How can an antibody grip a surface where oily side chains lie among charges of both signs? This site on dynein light chain from Neopterygii spans helix, strand and loop, and covering it means displacing water from polar and nonpolar groups alike. Every structure and binding effect described here is computed, not measured.

Target sequence: MAGTGEGKKEEADYKRLHSFPLIRHTDMPEEMRVETMELCVTACEKFATNNESAAKMIKESMDKKFGSSWHVVIGEGFGFEVTHEVKNLLYMFFGGSLAVCVWKCS

Starting antibody Fv: VH: QVQLVQSGAEVKKPGASVKVSCKAFGYTSDLFLIHWVRQAPGQGLEWVGWIYWRNGAPRYAQKFQGRVTMTRDTSISTAYMELSRLRSDDTAVYYCARQDGPGISGLDSWGQGTMVTVSS VL: DIQMTQSPSSVSASVGDRVTIACQASQYDDIILNWYQQRPGKAPQLLIYAYSKLQSGVPSRFSGSGSGTDFTLTINSLQPEDFATYYCQQDYLGLLTFGGGTKLEIK

Co-folded model of the target and the binder:
Amino acid sequence: MAGTGEGKKEEADYKRLHSFPLIRHTDMPEEMRVETMELCVTACEKFATNNESAAKMIKESMDKKFGSSWHVVIGEGFGFEVTHEVKNLLYMFFGGSLAVCVWKCS
Amino acid sequence: QVQLVQSGAEVKKPGASVKVSCKAFGYTSDLFLIHWVRQAPGQGLEWVGWIYWRNGAPRYAQKFQGRVTMTRDTSISTAYMELSRLRSDDTAVYYCARQDGPGISGLDSWGQGTMVTVSS
Amino acid sequence: DIQMTQSPSSVSASVGDRVTIACQASQYDDIILNWYQQRPGKAPQLLIYAYSKLQSGVPSRFSGSGSGTDFTLTINSLQPEDFATYYCQQDYLGLLTFGGGTKLEIK
């Protein structure tokens, strides 16, 4: 698996398909939270080896559903601090270590 | 509203295994956990583990690691907990419980419990 | 090992009283704390999730508070149906631990 792009992609796909979301913090209303979580999970599963593509999918869908402007970061081992509109933040882990943070700030 | 209905009481001998089922009704999303929580007679609640409905990935309390297996069959909306190498101190009511949106809610729906008695 | 210390283990009170139950987590800033009620012979029921949020259908006489590692369930103006056992439960990154329980008895 290690040493080839195909092996790395296959391992990442398997990990993502056997991963679970774990909400760290959110102030979203329940319906919005569920929709946003489903979107984040779907994007991370679809783009298991490409966090930029997953983030783009999430941002574009959130802009469409809930109005602009949404922002998304996906990655491991970083800290962040953001200003966001009240009731428009969701921060979750996916697969134990992948941070996914989605917020609105106009 | 989610409902959880569990299999009936079991009587087992030490060293045997038990498999308890939990059928879920009324859910619309597969992004939930089914937890298993047990309660020995006259005692408190003890978390055994959970299974993630969407992909079947489990997580077990360290105490039960190596003796418990959690599975689910989405075609019949049923979760299972199997506990092996039973001991008398495994005698308890075993509850399944649902957590909507992992990490943000508590266990908001509970099954009725399944009494498992382990005796010589 | 993650532990929850819940106190008192039992309390006697009268209808109309105010009762406070405490929980102390052994764990980090990354915990979520929930509270459950269990009536005799019944499965537990969620009362409060995420420290202070009331579950749907739970009377407003129940409240949760606290931060860090110290948390409190308060029941104002006890009713006859409130005599039950109460459990706190910590959720640390998907690992659950229950407190030992507090049996609330009629005086």

HC and LC mark the antibody's heavy and light chains, each numbered sequentially. Every candidate is made from, and compared with, the best design so far, called the template.

Does LC L93Q gain or lose affinity relative to the template?

Result: Neither, by prediction, so the template stays. In CDR-L3, LC Leu93 rests against target Leu22, which glutamine only grazes. That nonpolar contact seems to contribute little.

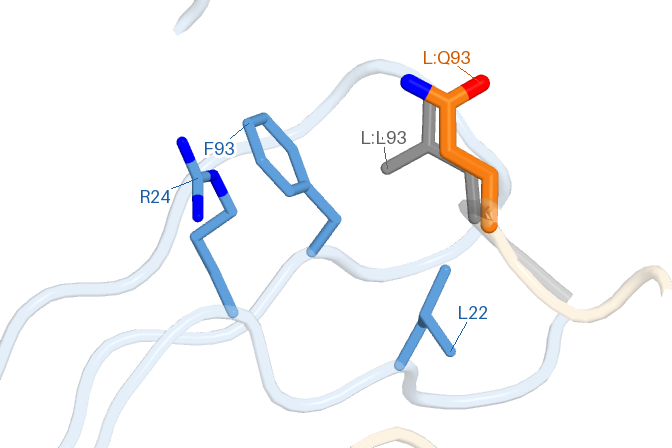
LC L93Q, with the old side chain gray, the new one orange, and target Leu22, Arg24 and Phe93 blue. Only one of the repeated predictions is pictured each time, with dashes for its possible hydrogen bonds; the text follows the consensus of the predictions, so the two can differ.

How should HC Y52F rank against the template?

Result: About level in predicted binding, and it is not kept. Without the hydroxyl, this CDR-H2 ring loses target Ser19 but still covers Phe20 and Pro21, while HC Arg54 gains a hydrogen bond to target Thr42. The hydroxyl appears dispensable.

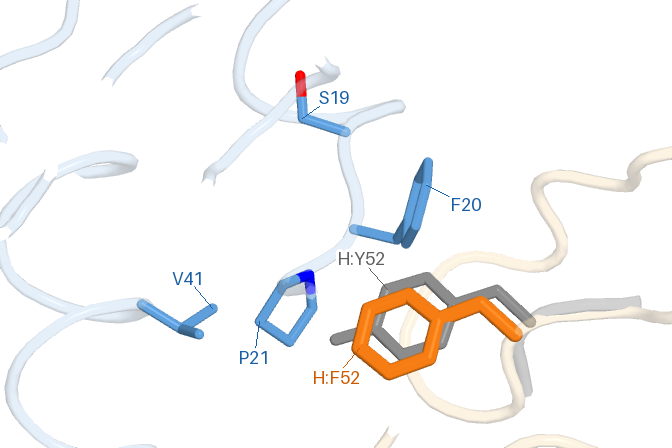
HC Y52F with target Ser19, Phe20, Pro21 and Val41.

Does the antibody bind better with HC G101L?

Result: Yes, it is predicted to, and this becomes the template. Glycine in CDR-H3 hardly reaches target Arg33 and Met37, whereas leucine packs against Ile23 and Arg33. Neighbouring HC Pro102 also meets target Leu22. The added nonpolar bulk probably fills space that glycine leaves open.

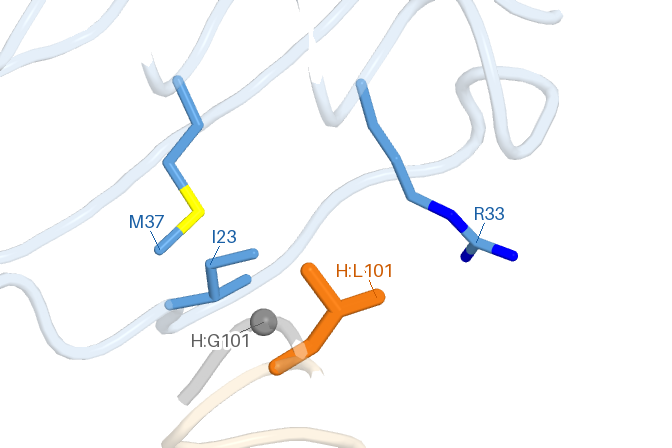
HC G101L with target Ile23, Arg33 and Met37.

Is affinity gained or lost with HC G103R?

Result: Predicted affinity rises, and the mutation is carried forward. This CDR-H3 glycine skims target Leu22 and Ile23; arginine lies against Glu30. The loop's contacts also shift: HC Leu101 trades target Arg33 for Pro21, and HC Pro102 trades target Leu22 for Val34 and a backbone hydrogen bond to Arg33. HC Leu31 loses target Val41. Arginine may suit its acidic neighbour, but no salt bridge appears, and the rearrangement could matter as much.

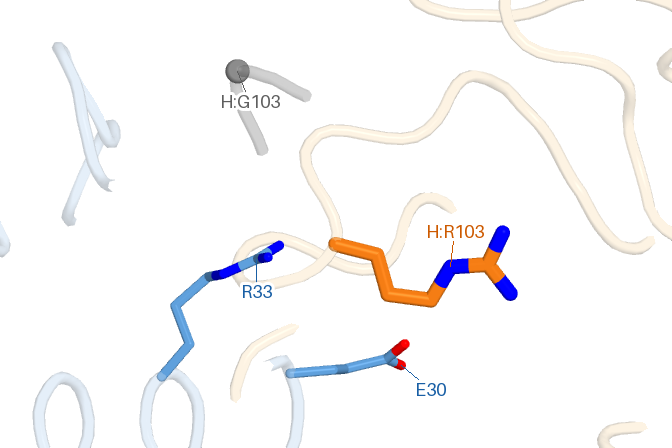
HC G103R with target Glu30 and Arg33, the old binder overlaid on the new pose.

Where does HC R54Y rank against the template?

Result: Far below it in predicted binding, so arginine stays. In CDR-H2, HC Arg54 lies on target Val41, hydrogen-bonds to Thr42 and forms a salt bridge with Glu45. Tyrosine touches Val41 and Glu45 and hydrogen-bonds to the latter, while HC Asn55 loses contacts along target Leu17 to Ser19. A neutral hydrogen bond seems a poor substitute for the charge pair.

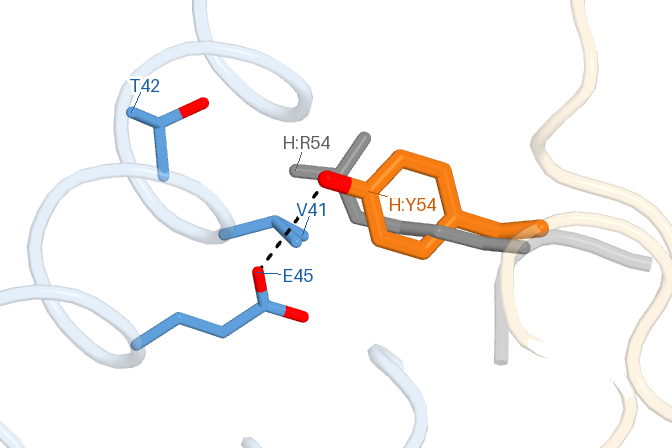
HC R54Y with target Val41, Thr42 and Glu45.

Does combining HC R54H, A57T and L101I with LC L93V improve binding?

Result: No, predicted binding is far worse, and none is kept. In the template, HC Arg54 pairs with target Glu45, HC Ala57 meets target His18, HC Leu101 meets target Pro21, and LC Leu93 grazes target Leu22. The candidate cannot be placed reliably, so its contacts are unknown. Losing arginine is a plausible cause, though no mutation is isolated.

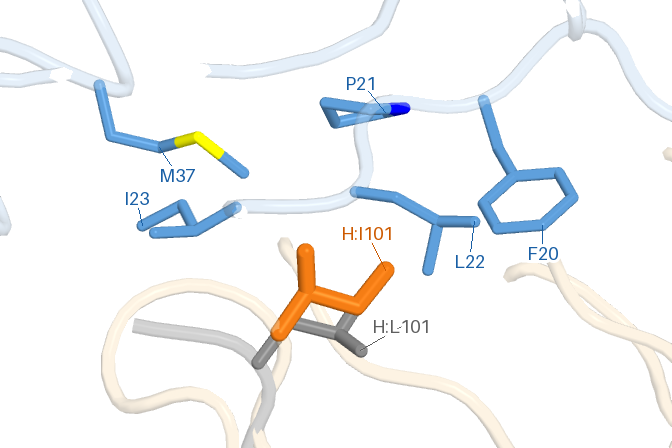
HC L101I with target Phe20, Pro21, Leu22, Ile23 and Met37.

Does HC R54I raise or lower affinity?

Result: It lowers predicted affinity sharply and is dropped. Isoleucine holds none of arginine's contacts with target Val41, Thr42 and Glu45, and HC Asn55 loses its hold on target Leu17 and His18. A branched hydrocarbon apparently lacks the reach and charge needed here.

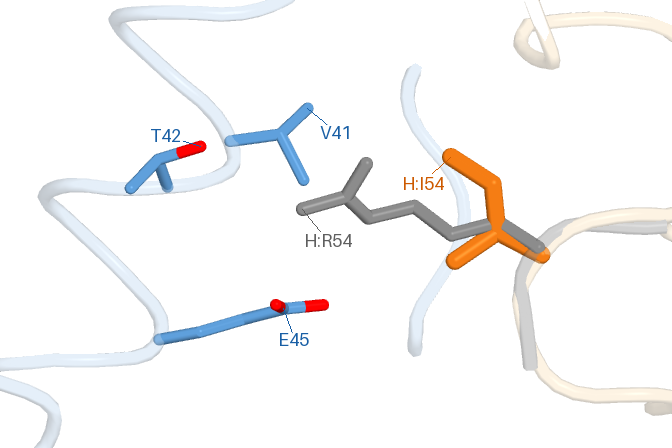
HC R54I with target Val41, Thr42 and Glu45.

How does HC R54S compare with the template?

Result: It ranks far below in predicted binding, and the template stands. Serine makes no lasting contact in place of arginine's, and HC Asn55 again loses packing against target Leu17 and His18. Polarity alone seems insufficient, and arginine may also help position its neighbour.

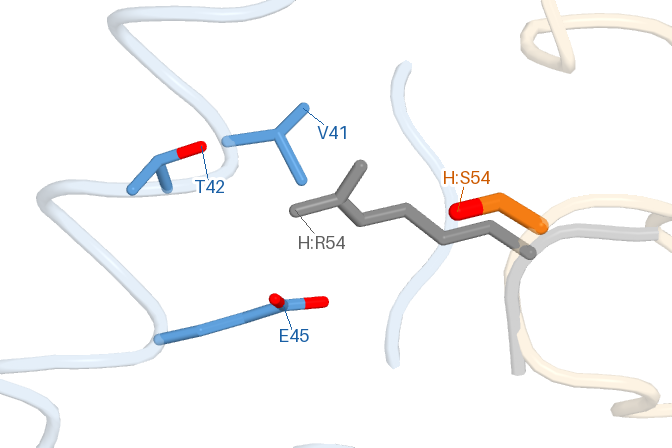
HC R54S with target Val41, Thr42 and Glu45.

Is binding better with HC S29T, A57G and P102T plus LC Y51F?

Result: Yes, predicted binding improves, and all four enter the template. In CDR-H1, HC Thr29 hydrogen-bonds to target Glu38, which serine only brushes in the outgoing template. HC Thr102 preserves proline's backbone bond to target Arg33 and its packing against Val34 and Met37. HC Gly57 gives up target His18, and LC position 51 has no steady contact either way.

HC Asp100 escapes the like charge of target Glu30, but HC Arg103 leaves Glu30 too and sits near positive target Arg33. The hydrogen bond and the eased acidic repulsion may help, but no single mutation can take the credit.

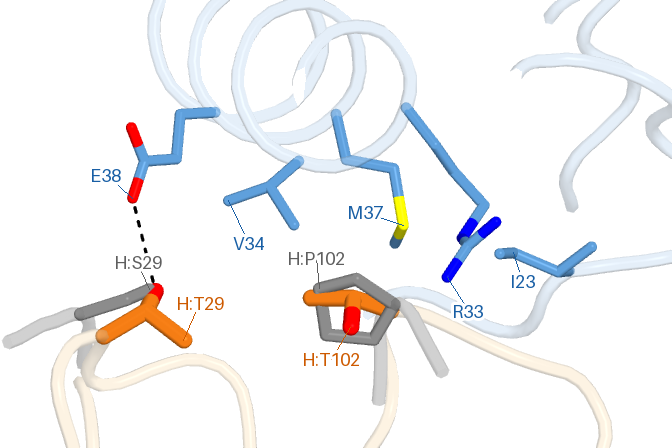
HC P102T and S29T with target Ile23, Arg33, Val34, Met37 and Glu38.

Does the HC P58T candidate gain or lose affinity?

Result: Predicted affinity is about unchanged, and proline stays. This CDR-H2 proline has no stable contact, and threonine just brushes target His18. HC Leu101 picks up target Phe20 without evident benefit.

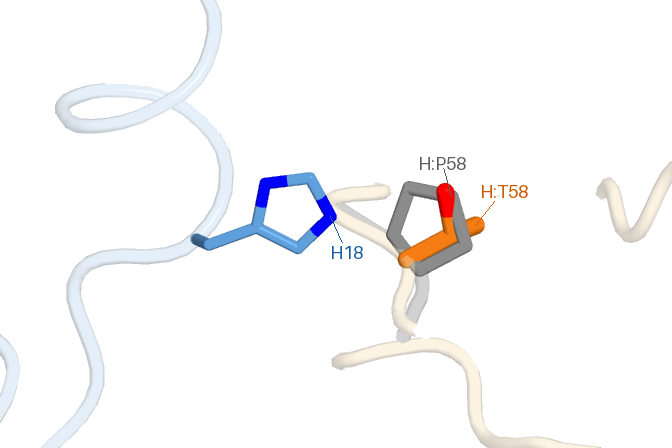
HC P58T with target His18.

Where should HC S105G be ranked?

Result: Level with the template in the prediction, and it is not adopted. Neither residue at this CDR-H3 position steadily engages the target, which may explain the tolerance. HC Leu101 again adds target Phe20.

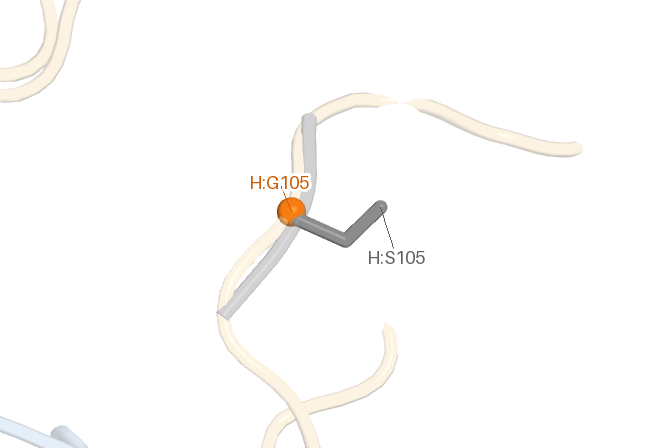
HC S105G, with no target residue near enough to draw.

Does LC L95I make the antibody bind better?

Result: No, modelled binding is about the same, and leucine remains. Neither isomer makes a persistent target contact from this CDR-L3 position, so moving the branch probably matters little.

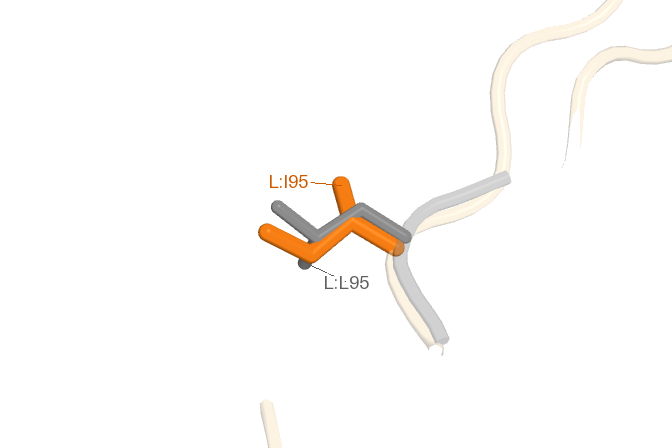
LC L95I, with no target residue near enough to draw.

Do HC L31R, Y52L and N55V with LC G94W add or cost affinity?

Result: They cost much predicted affinity and are discarded. In the template, HC Leu31 lies on target Met37 and Glu38, HC Tyr52 covers target Ser19 to Pro21, and HC Asn55 hydrogen-bonds to the backbone of target Leu17 and Ser19. LC Gly94 scarcely meets target Leu22. Valine cannot make asparagine's side-chain bonds, but without a trustworthy model of this complex the cause remains open.

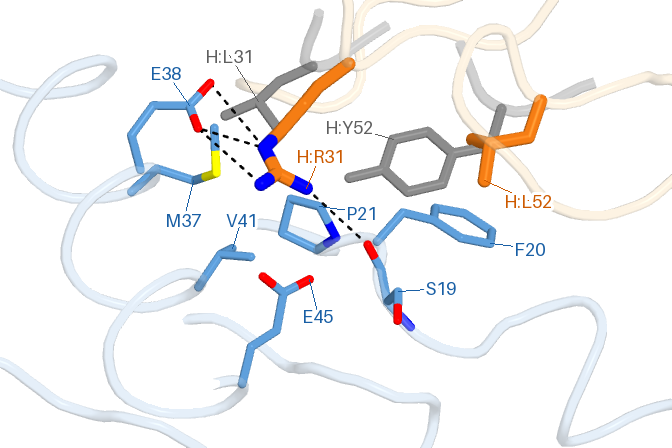
HC L31R and Y52L with target Ser19, Phe20, Pro21, Met37, Glu38, Val41 and Glu45.

How does a candidate with HC L31F, W50F, L101E and T102R rank?

Result: Far below the template in predicted binding, so it is set aside. All four positions keep their packing partners, including target Phe20 for HC Phe50. HC Phe31 adds target Val41, and HC Arg102 forms a salt bridge with target Glu38. However, HC Thr29 loses its bond to Glu38, and HC Arg54 loses Val41. Those losses, or putting glutamate against nonpolar target Pro21, may outweigh the gains.

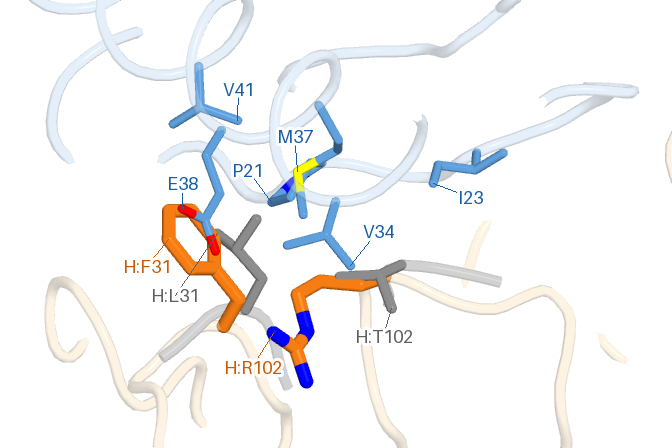
HC T102R and L31F with target Pro21, Ile23, Val34, Met37, Glu38 and Val41.

Is the target bound better with HC T102D?

Result: No, predicted binding is worse, and threonine stays. Aspartate keeps the backbone bond to target Arg33 and the packing against Val34 and Met37, but HC Thr29 loses its bond to target Glu38. A carboxylate is probably costly on this nonpolar patch near an acid.

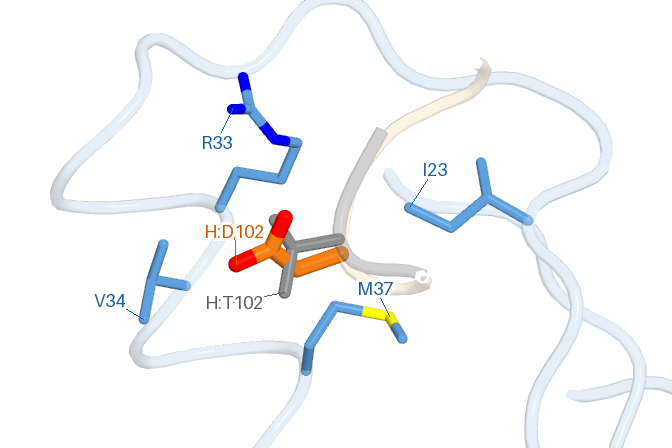
HC T102D with target Ile23, Arg33, Val34 and Met37.

Does affinity rise or fall with HC Y52Q, R103Q and I104E plus LC D30Y?

Result: Predicted affinity falls steeply, and the template is retained. HC Gln52 keeps target Phe20 but loses Ser19 and Pro21. HC Glu104 only grazes target Ile23, where isoleucine packs, and LC Tyr30 forfeits aspartate's salt bridge with target Arg24. HC Gln103 removes a like charge beside target Arg33 but makes little contact. Any of the losses could contribute.

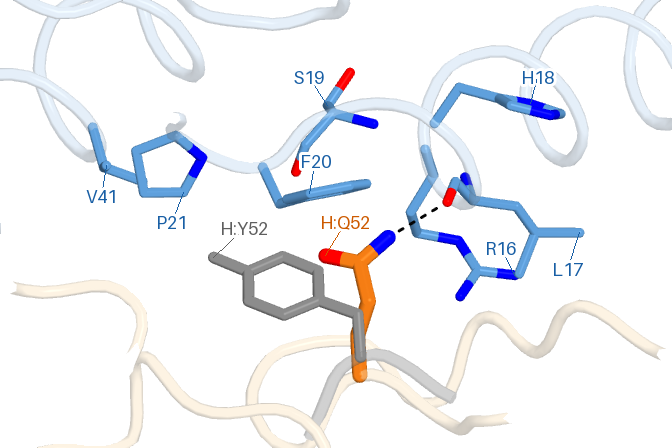
HC Y52Q with target Arg16 through Pro21 and Val41.

The best design overall carries HC S29T, A57G, G101L, P102T and G103R with LC Y51F. It is predicted to bind far better than the start, and its interface is modelled with confidence.

Final sequence: VH: QVQLVQSGAEVKKPGASVKVSCKAFGYTTDLFLIHWVRQAPGQGLEWVGWIYWRNGGPRYAQKFQGRVTMTRDTSISTAYMELSRLRSDDTAVYYCARQDLTRISGLDSWGQGTMVTVSS VL: DIQMTQSPSSVSASVGDRVTIACQASQYDDIILNWYQQRPGKAPQLLIYAFSKLQSGVPSRFSGSGSGTDFTLTINSLQPEDFATYYCQQDYLGLLTFGGGTKLEIK

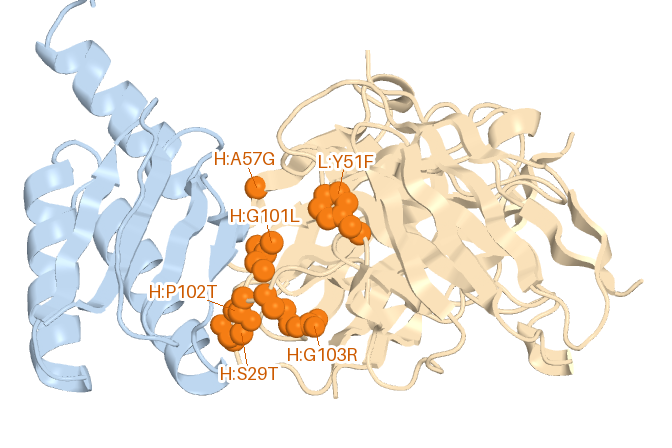
The final complex, with the target pale blue, the binder pale orange and side chains that differ from the start as orange spheres.

What does this target want from a binder?

The predictions most clearly favor arginine at HC 54, reaching across target Val41 to Glu45; tyrosine, isoleucine and serine all fall far short. In CDR-H3 they prefer leucine at HC 101, against target Pro21, and arginine at HC 103 over glycines, although the final contacts do not explain the latter. At HC 102, uncharged threonine or proline suits target Val34 and Met37, and either tyrosine or phenylalanine at HC 52 covers target Phe20 and Pro21.

Other preferences are less certain because those positions change only in groups. They include nonpolar packing from HC Leu31, Trp50 and Ile104, hydrogen bonds from HC Thr29 to target Glu38 and from HC Asn55 to the target backbone, and LC Asp30 opposite target Arg24.

The predictions argue against breaking the charge pair with target Glu45 or placing acids against the nonpolar patches under CDR-H3, and they show little benefit from the single mutations tried at the fringe of the interface.